The target is bacterial exodeoxyribonuclease III, a DNA repair enzyme. The site in question is a helical stretch and the loops around it, a surface that mixes nonpolar and charged side chains.

Target sequence: MSWTLATFNVNGIRARLPLLLDWLAARGPQVVCLQETKAPDADFPRQALQEAGYVVHCWGQKAFNGVAVLTKSQPQEVRVGFDGGRPEDQARLLSVLVDGVWVVNCYVPQGREVGDPAFAYKLEFLAQLRGWLAANFQPRQRLVLTGDMNVAPEDLDVFDPKRMAGKVGCHPEERRALAALGLRDCFRLHHPGVKQFTFWDYRLPKSFERNLGWRLDLVLASRPLAKLCASCEVDIGPRGLAKPSDHTPVLAGFDLGQA

The binder is a nanobody, which starts as: QVQLVETGGGLVQPGGSLRLSCTASGFNFSRYMMNWVRQAPGKGLEWLSSIVAATGFKTYADSVKGRFTISRDNAKNTLYLQMNSLQPDDTAVYFCARLYFIGDDVYFLYWGQGTQVTVSS

The predicted pose of the binder on its target:
């Protein structure tokens, strides 16, 4: 069975809806994880995505953050946040059990700057994520943690690693926190040594054309699921279109088969 | 009900030291990052330091780095701020706080009544 999963930080679902619908029609993944939807649940464009053939689950807030999971099959379980999603919580985590796979969709806090409380909040979020994964799942389960992790795992994942050393996005504490999750990076398993980014800052002039980017959008799998990963590719096409997100989708294929 | 109670403020000469304490109740202290902030006379709130709950990782504003040390004792539900090499512009009311974020902006979710620190010769 060829099973495909995509992650895409859309940077505003309503602004990107035409681009997203065209992309879904062209690629048709079995599961799509979205981040930075920037729409409360009442304003989320559920009907358009349902008409595109997807079951829609979303957790949003006004103007900021927001996550959604689109699936071709009906999920058997849905989990909002770490503990059900309280009103004061940021909408950053949405998980589904679908097709025998736990799909954990995550939008990690960006963290601003090292001398900012947002950086401590980012590290706290990553530590909470680790504890939550350990408490709720077993290593033998098929699980994928995917989304915008806001951490470039290695220097290869940053356009100028010497200049960026110690800054948010590639800080040693962030990389330790990401590594401590104990999950396998599906892109890097298939592309050791390849310099490929998923994010190009709008504010940096011609960052996309100059390839001044970061790999922040990851597909992190448990060992049993990682062994079934047949491909993991960055689809840079949408970044070059009109009104693009500052991120681009990442697609992973898994041979779920009879296993 | 969440309560945060700061103690340990006082009058100190320039170059002196103080240790502030914050006793927490009404929530699971060991699960939350904790913060120190201050408000100098006629000024806005200034974040000083955070300590991550799970790892104990500590961050500091540039204005206090090297002089202040944040720590916590989860068994006593207590947060600390060791302040060394105090100068007159450290004069402020000091608060411990739990923060939350709306987009990129940080806000105090809970804070105490504060403790006054006055540095003067």
């Amino acid at each position: 069975m060829s099973w495909t999963l995509a992650t895409f930080n859309v940077n505003g679902i309503r602004a990107r809806l035409p681009l997203l619908l065209d992309w879904l029609a062209a690629r048709g993944p079995q599961v799509v994880c979205l981040q930075e939807t920037k729409a409360p649940d009442a304003d989320f464009p559920r009907q358009a995505l349902q008409e595109a053939g997807y079951v829609v689950h979303c957790w949003g807030q006004k103007a900021f953050n927001g996550v959604a999971v689109l699936t071709k099959s009906q999920p058997q379980e849905v989990r909002v946040g770490f503990d059900g999603g309280r009103p004061e919580d940021q909408a950053r985590l949405l998980s589904v059990l679908v097709d025998g796979v736990w799909v954990v969709n995550c939008y990690v806090p960006q963290g601003r700057e090292v001398g900012d409380p947002a950086f401590a909040y980012k590290l706290e979020f990553l530590a909470q994520l680790r504890g939550w994964l350990a408490a709720n799942f077993q290593p033998r389960q098929r699980l994928v943690l995917t989304g915008d992790m806001n951490v470039a795992p290695e220097d290869l994942d940053v356009f100028d690693p010497k200049r960026m050393a110690g800054k948010v996005g590639c800080h040693p504490e962030e990389r330790r926190a990401l590594a401590a999750l104990g999950l396998r990076d599906c892109f890097r398993l298939h592309h050791p040594g390849v310099k490929q980014f998923t994010f190009w800052d709008y504010r940096l002039p011609k960052s996309f054309e100059r390839n001044l980017g970061w790999r922040l959008d990851l597909v992190l799998a448990s060992r049993p699921l990682a062994k079934l990963c047949a491909s993991c590719e960055v689809d840079i096409g949408p970044r070059g279109l009109a009104k693009p997100s500052d991120h681009t989708p990442v697609l992973a294929g898994f041979d779920l088969g009879q296993a | 009900q969440v309560q945060l109670v700061e103690t340990g403020g006082g009058l100190v000469q320039p170059g002196g030291s103080l240790r502030l304490s914050c006793t927490a109740s009404g929530f699971n202290f060991s699960r939350y990052m904790m913060n120190w902030v201050r408000q100098a006379p006629g000024k806005g709130l200034e974040w000083l330091s955070s300590i991550v709950a799970a790892t104990g990782f500590k961050t500091y504003a540039d204005s206090v780095k090297g002089r202040f040390t944040i720590s916590r004792d989860n068994a006593k539900n207590t947060l600390y701020l060791q302040m060394n090499s105090l100068q007159p512009d450290d004069t402020a009311v000091y608060f411990c706080a739990r923060l939350y974020f709306i987009g990129d902006d940080v806000y105090f979710l809970y804070w105490g009544q504060g403790t006054q620190v006055t540095v003067s010769s």

Every statement about binding here comes from a computed assessment of a predicted structure, and nothing is measured. Residues are numbered sequentially along each chain, without an antibody numbering scheme. Each step mutates the parent sequence, the best binder design so far, and is compared with it.

What does M33R do? The binder's Met33, in CDR1, rests against the target's Ala120, Tyr121 and Glu124.

Prediction: The modelled interaction gets weaker, and Met33 stays. Arg33 forms salt bridges with the target's Glu88 and Glu124 but lies near its positive Arg86. The nanobody shifts, gaining CDR1 contacts while its Val52 leaves the target's Ala120 and Leu123. Repulsion and lost packing probably outweigh the new bridges.

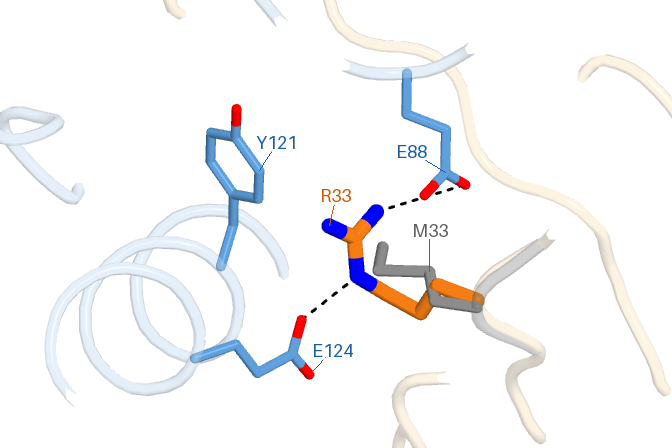
M33R near the target's Glu88, Tyr121 and Glu124, with the old binder laid onto the new pose, the old side chain gray, the new one orange and target residues blue. Each close-up shows one of several predicted models, with close polar atoms joined by dashes; the text counts only contacts that most of the models share.

How does S50D/T59E/L99I/D105P fare? In CDR2, Ser50 grazes the target's Pro117 and Ala120, and Thr59 its Val114, Phe119 and Ala120. In CDR3, Leu99 lies against the target's Pro117, and Asp105 forms a salt bridge with its Arg112.

Prediction: Predicted affinity falls sharply, and the parent sequence stands. The variant cannot be placed reliably on the target. Adding two acids beside a largely nonpolar patch may be costly, but no single mutation can be blamed.

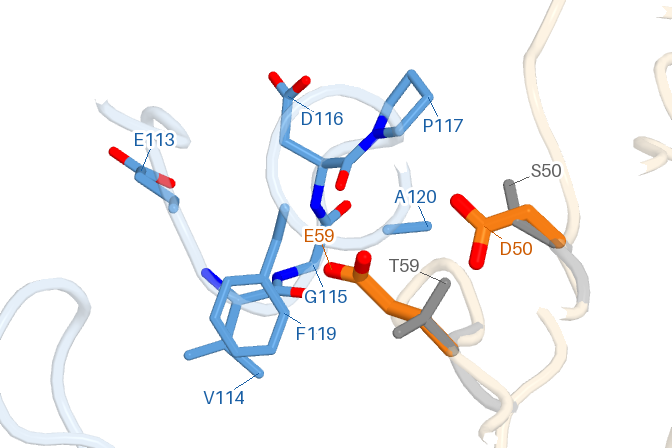
T59E and S50D laid onto the earlier pose, beside the target's Val114, Asp116, Pro117 and Ala120.

What about F57N? The binder's Phe57, in CDR2, sits against the target's Phe119, Leu123 and Glu173.

Prediction: This is a far poorer predicted binder, with no dependable binding geometry, so Phe57 remains. A small polar amide presumably cannot replace the ring's broad hydrophobic contact.

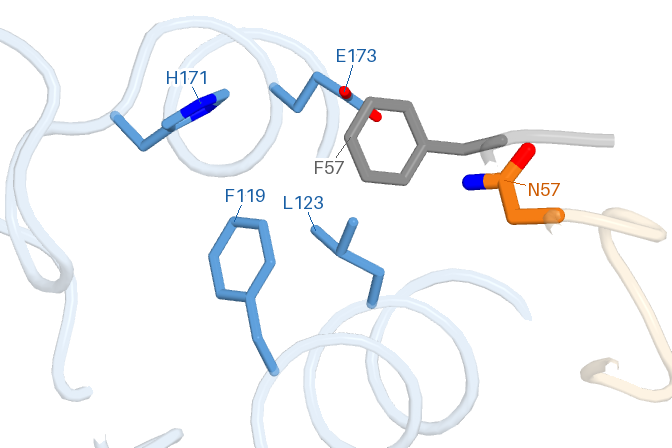
F57N beside the target's Phe119, Leu123, His171 and Glu173.

What if that mutation comes with larger aromatics elsewhere, as Y32W/V52Y/A53Y/F57N? The binder's Tyr32 brushes the target's Arg86 and Glu124. Beyond Phe57's contacts, CDR2 sets Val52 against the target's Ala120, Leu123 and Glu124, and Ala53 makes a backbone hydrogen bond to that glutamate.

Prediction: The modelled interaction gets much weaker, and the set is dropped. No trustworthy complex emerges. F57N alone could account for this, so we learn only that the added rings do not rescue it.

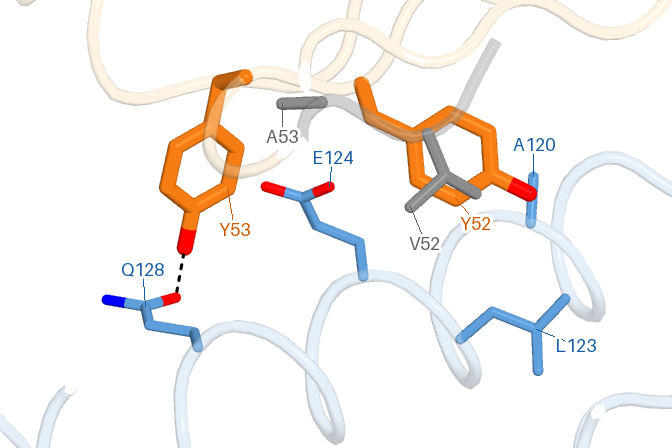
V52Y and A53Y with the target's Ala120, Leu123, Glu124 and Gln128.

Where does R31L/V52T/T59S/G103Q lead? The binder's Val52 lies on the target helix. Its other three residues make glancing contacts with the target: Arg31 with Glu124, Thr59 around Phe119, and Gly103 with Phe64 and Gln90.

Prediction: The combination is predicted to diminish binding greatly and is discarded. Its placement is too uncertain to read contacts. Threonine may put a hydroxyl into nonpolar packing, or CDR3 may need glycine's flexibility; the step cannot separate these ideas.

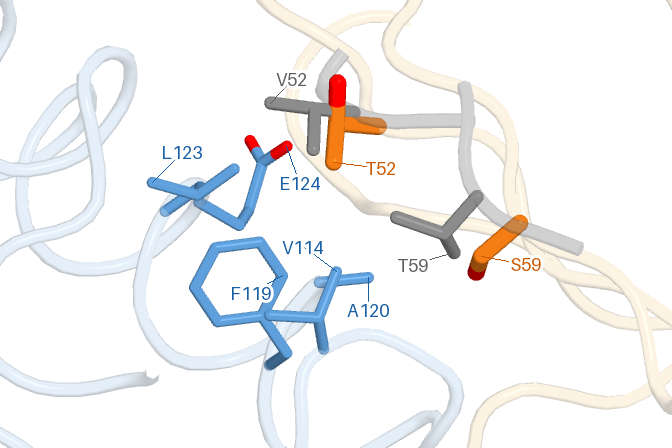
V52T and T59S with the target's Val114, Phe119, Ala120, Leu123 and Glu124.

What follows from D105E? It adds one methylene to the binder's Asp105, which pairs with the target's Arg112.

Prediction: Predicted affinity is about unchanged, and the parent sequence is kept. Glu105 holds no consistent contact with the target, which suggests that this salt bridge contributes little here.

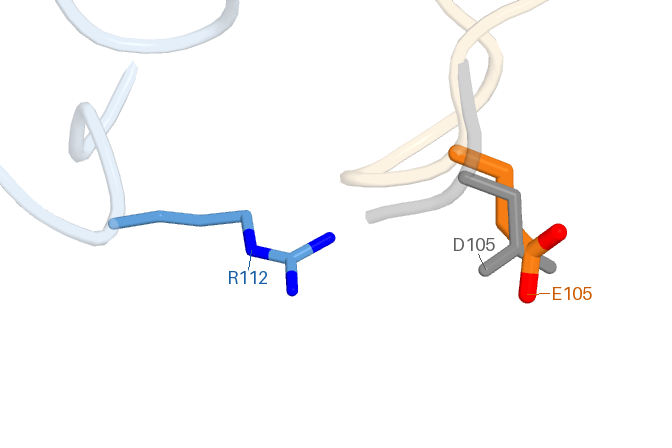
D105E and the target's Arg112.

How does the complex respond to Y32I/M33L/F57E/D104L? The binder's Tyr32 skims the site's edge, Met33 and Phe57 lie along the target helix, and Asp104 touches the target's Arg112 and makes a backbone hydrogen bond to it.

Prediction: Predicted affinity falls steeply, and none of these is kept. There is no reliable pose. F57E is a plausible cause, since it swaps the ring for a negative charge near the target's Glu173, though the other mutations may contribute.

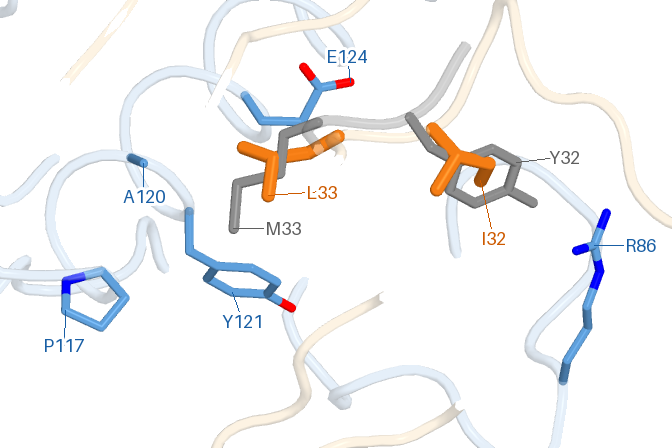
M33L and Y32I among the target's Arg86, Pro117, Ala120, Tyr121 and Glu124.

What happens with Y32E? The binder's Tyr32 has only light contact with the target's Arg86 and Glu124.

Prediction: The modelled interaction stays about as strong, and Tyr32 is retained. Glu32 finds no lasting partner, despite the nearby arginine. This position seems to bear little of the load in this parent sequence.

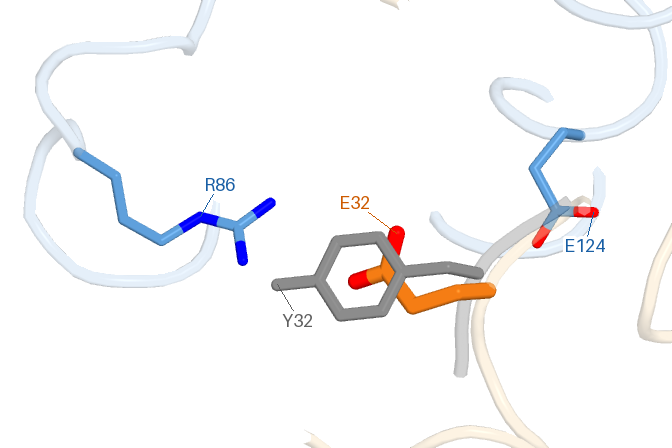
Y32E with the target's Arg86 and Glu124.

And V52Y/F101V/D104Q/D105W? The binder's Val52 meets the target helix, while its Asp104 and Asp105 engage the target's Arg112. Phe101, in CDR3, covers the target's Pro117, Ala118 and Tyr121 and makes a backbone hydrogen bond to its Gln90.

Prediction: The variant is a much poorer predicted binder and is set aside. The backbone bonds at 101 and 104 survive, but Val101 loses the target's Pro117, Tyr52 loses its Glu124, and Trp105 trades the salt bridge for contact with its Phe64. Although some contacts appear elsewhere, the binder's Phe57 leaves the target's Phe119 and Leu123. Eroded hydrophobic packing is a likely explanation.

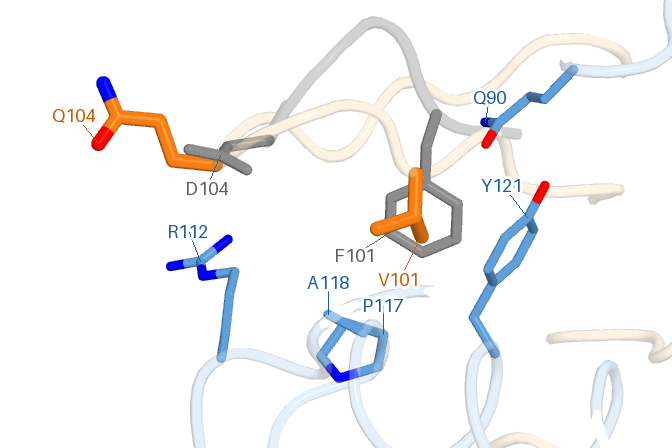
F101V and D104Q with the target's Gln90, Arg112, Pro117, Ala118 and Tyr121.

What is the effect of A53Q? The binder's Ala53 hydrogen bonds through its backbone to the target's Glu124.

Prediction: This mutation is predicted to diminish binding and is not adopted. The bond disappears, and Gln53 only skims the target's Glu124 and Gln128. The longer side chain probably keeps the backbone from approaching closely.

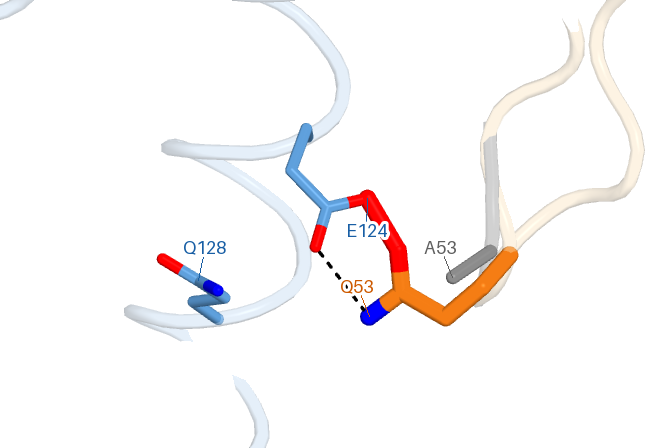
A53Q beside the target's Glu124 and Gln128.

What would you expect of M33P? The binder's Met33 still contacts the target's Ala120, Tyr121 and Glu124.

Prediction: Predicted affinity rises, and M33P enters the parent sequence. Pro33 keeps the target's Ala120 and Glu124 while giving up Tyr121, and the binder's Ala54 gains a backbone hydrogen bond to Glu124. Compact, rigid and uncharged, proline may let CDR2 settle against the helix in a way that arginine does not.

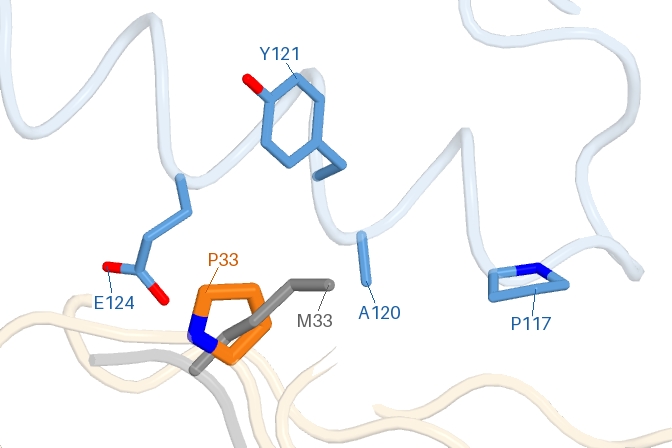
M33P with the target's Pro117, Ala120, Tyr121 and Glu124.

How does A53G/I102R/D105E/V106P compare? In this parent sequence, Ala53 bonds to the target's Glu124 and Ile102 leans on its Phe64, while the binder's Asp105 and Val106 now lack steady contacts.

Prediction: This is a better predicted binder, and all four mutations are carried forward. Gly53 keeps the backbone bond, and Arg102 stays on the target's Phe64. Glu105 forms a salt bridge with the target's Arg112, which the binder's Asp104 also now presses against. Pro106 has no steady contact but may stiffen CDR3. D105E alone makes little difference in the earlier background, so any benefit from it likely depends on context, and the credit belongs to the group.

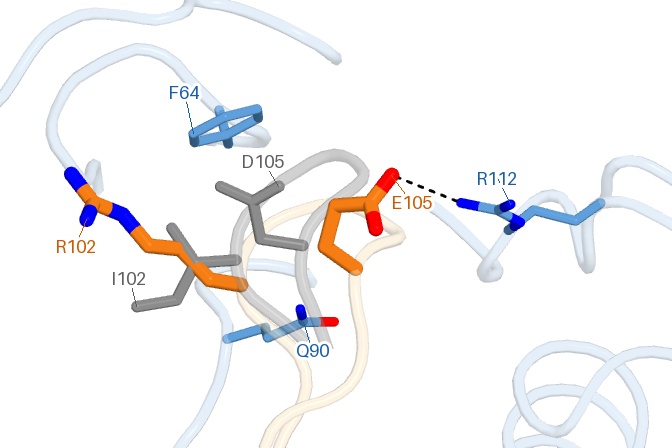
I102R and D105E with the target's Phe64, Gln90 and Arg112.

What comes of Y100G? The binder's Tyr100, in CDR3, rests on the target's Glu88.

Prediction: The mutation is predicted to boost binding and joins the parent sequence. Gly100 makes no persistent contact, but the binder's Asp104 gains a salt bridge to the target's Arg92. Removing the ring perhaps frees the loop to reach this partner.

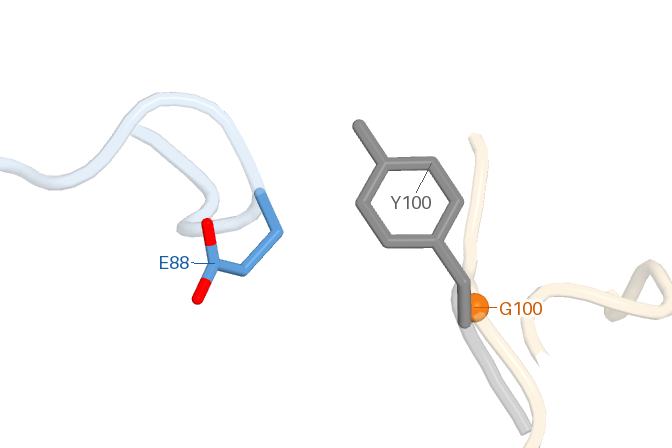
Y100G and the target's Glu88.

What does R31V/T59R/R98K/R102K bring? All four binder residues touch the target only lightly: Arg31 at Glu124, Thr59 at Val114 and Asp116, Arg98 at Glu88, and Arg102 at Phe64 and Gln90.

Prediction: The modelled interaction gets far weaker, and the parent sequence stands. No credible pose is found, and such marginal contacts do not explain so large a loss.

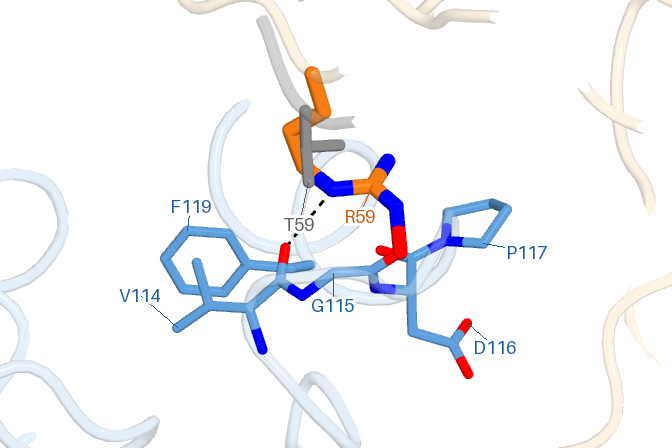
T59R near the target's Val114, Gly115, Asp116, Pro117 and Phe119.

The best design overall carries M33P/A53G/Y100G/I102R/D105E/V106P. It is a far better predicted binder than the start, with a confidently modelled interface.

Final sequence: QVQLVETGGGLVQPGGSLRLSCTASGFNFSRYPMNWVRQAPGKGLEWLSSIVGATGFKTYADSVKGRFTISRDNAKNTLYLQMNSLQPDDTAVYFCARLGFRGDEPYFLYWGQGTQVTVSS

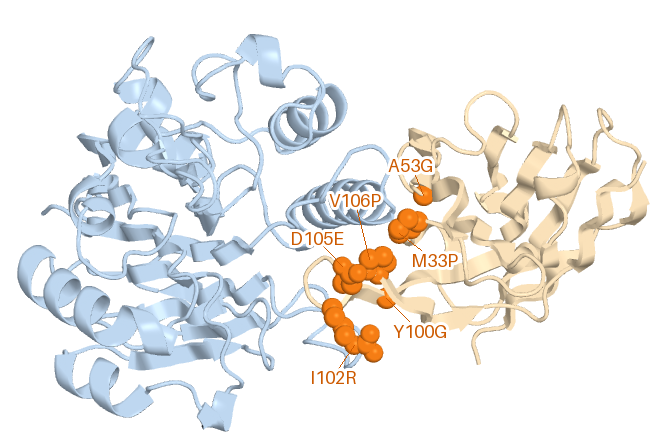
The whole final complex, with the target pale blue, the binder pale orange and side chains that differ from the start as orange spheres.

So what does this target want from a binder? The predictions favor nonpolar cover for the target helix from Pro117 to Glu124. The clearest case is the binder's aromatic Phe57, against the target's Phe119 and Leu123. Pro33 and Val52 of the binder flank the target's Ala120, while the binder's framework Trp47, with Leu99, Phe101 and, in the final model, Pro106, surrounds the target's Pro117.

They also favor small residues at binder positions 53 and 54, whose backbones bond to the target's Glu124. In CDR3, they favor glycine at 100, backbone bonds from Phe101 and Gly103 to the target's Gln90, and acids at 104 and 105 facing its Arg92 and Arg112. They disfavor arginine at binder position 33, a long side chain such as glutamine at 53, and a polar replacement for Phe57. New salt bridges appear to help when the packing on the helix is preserved.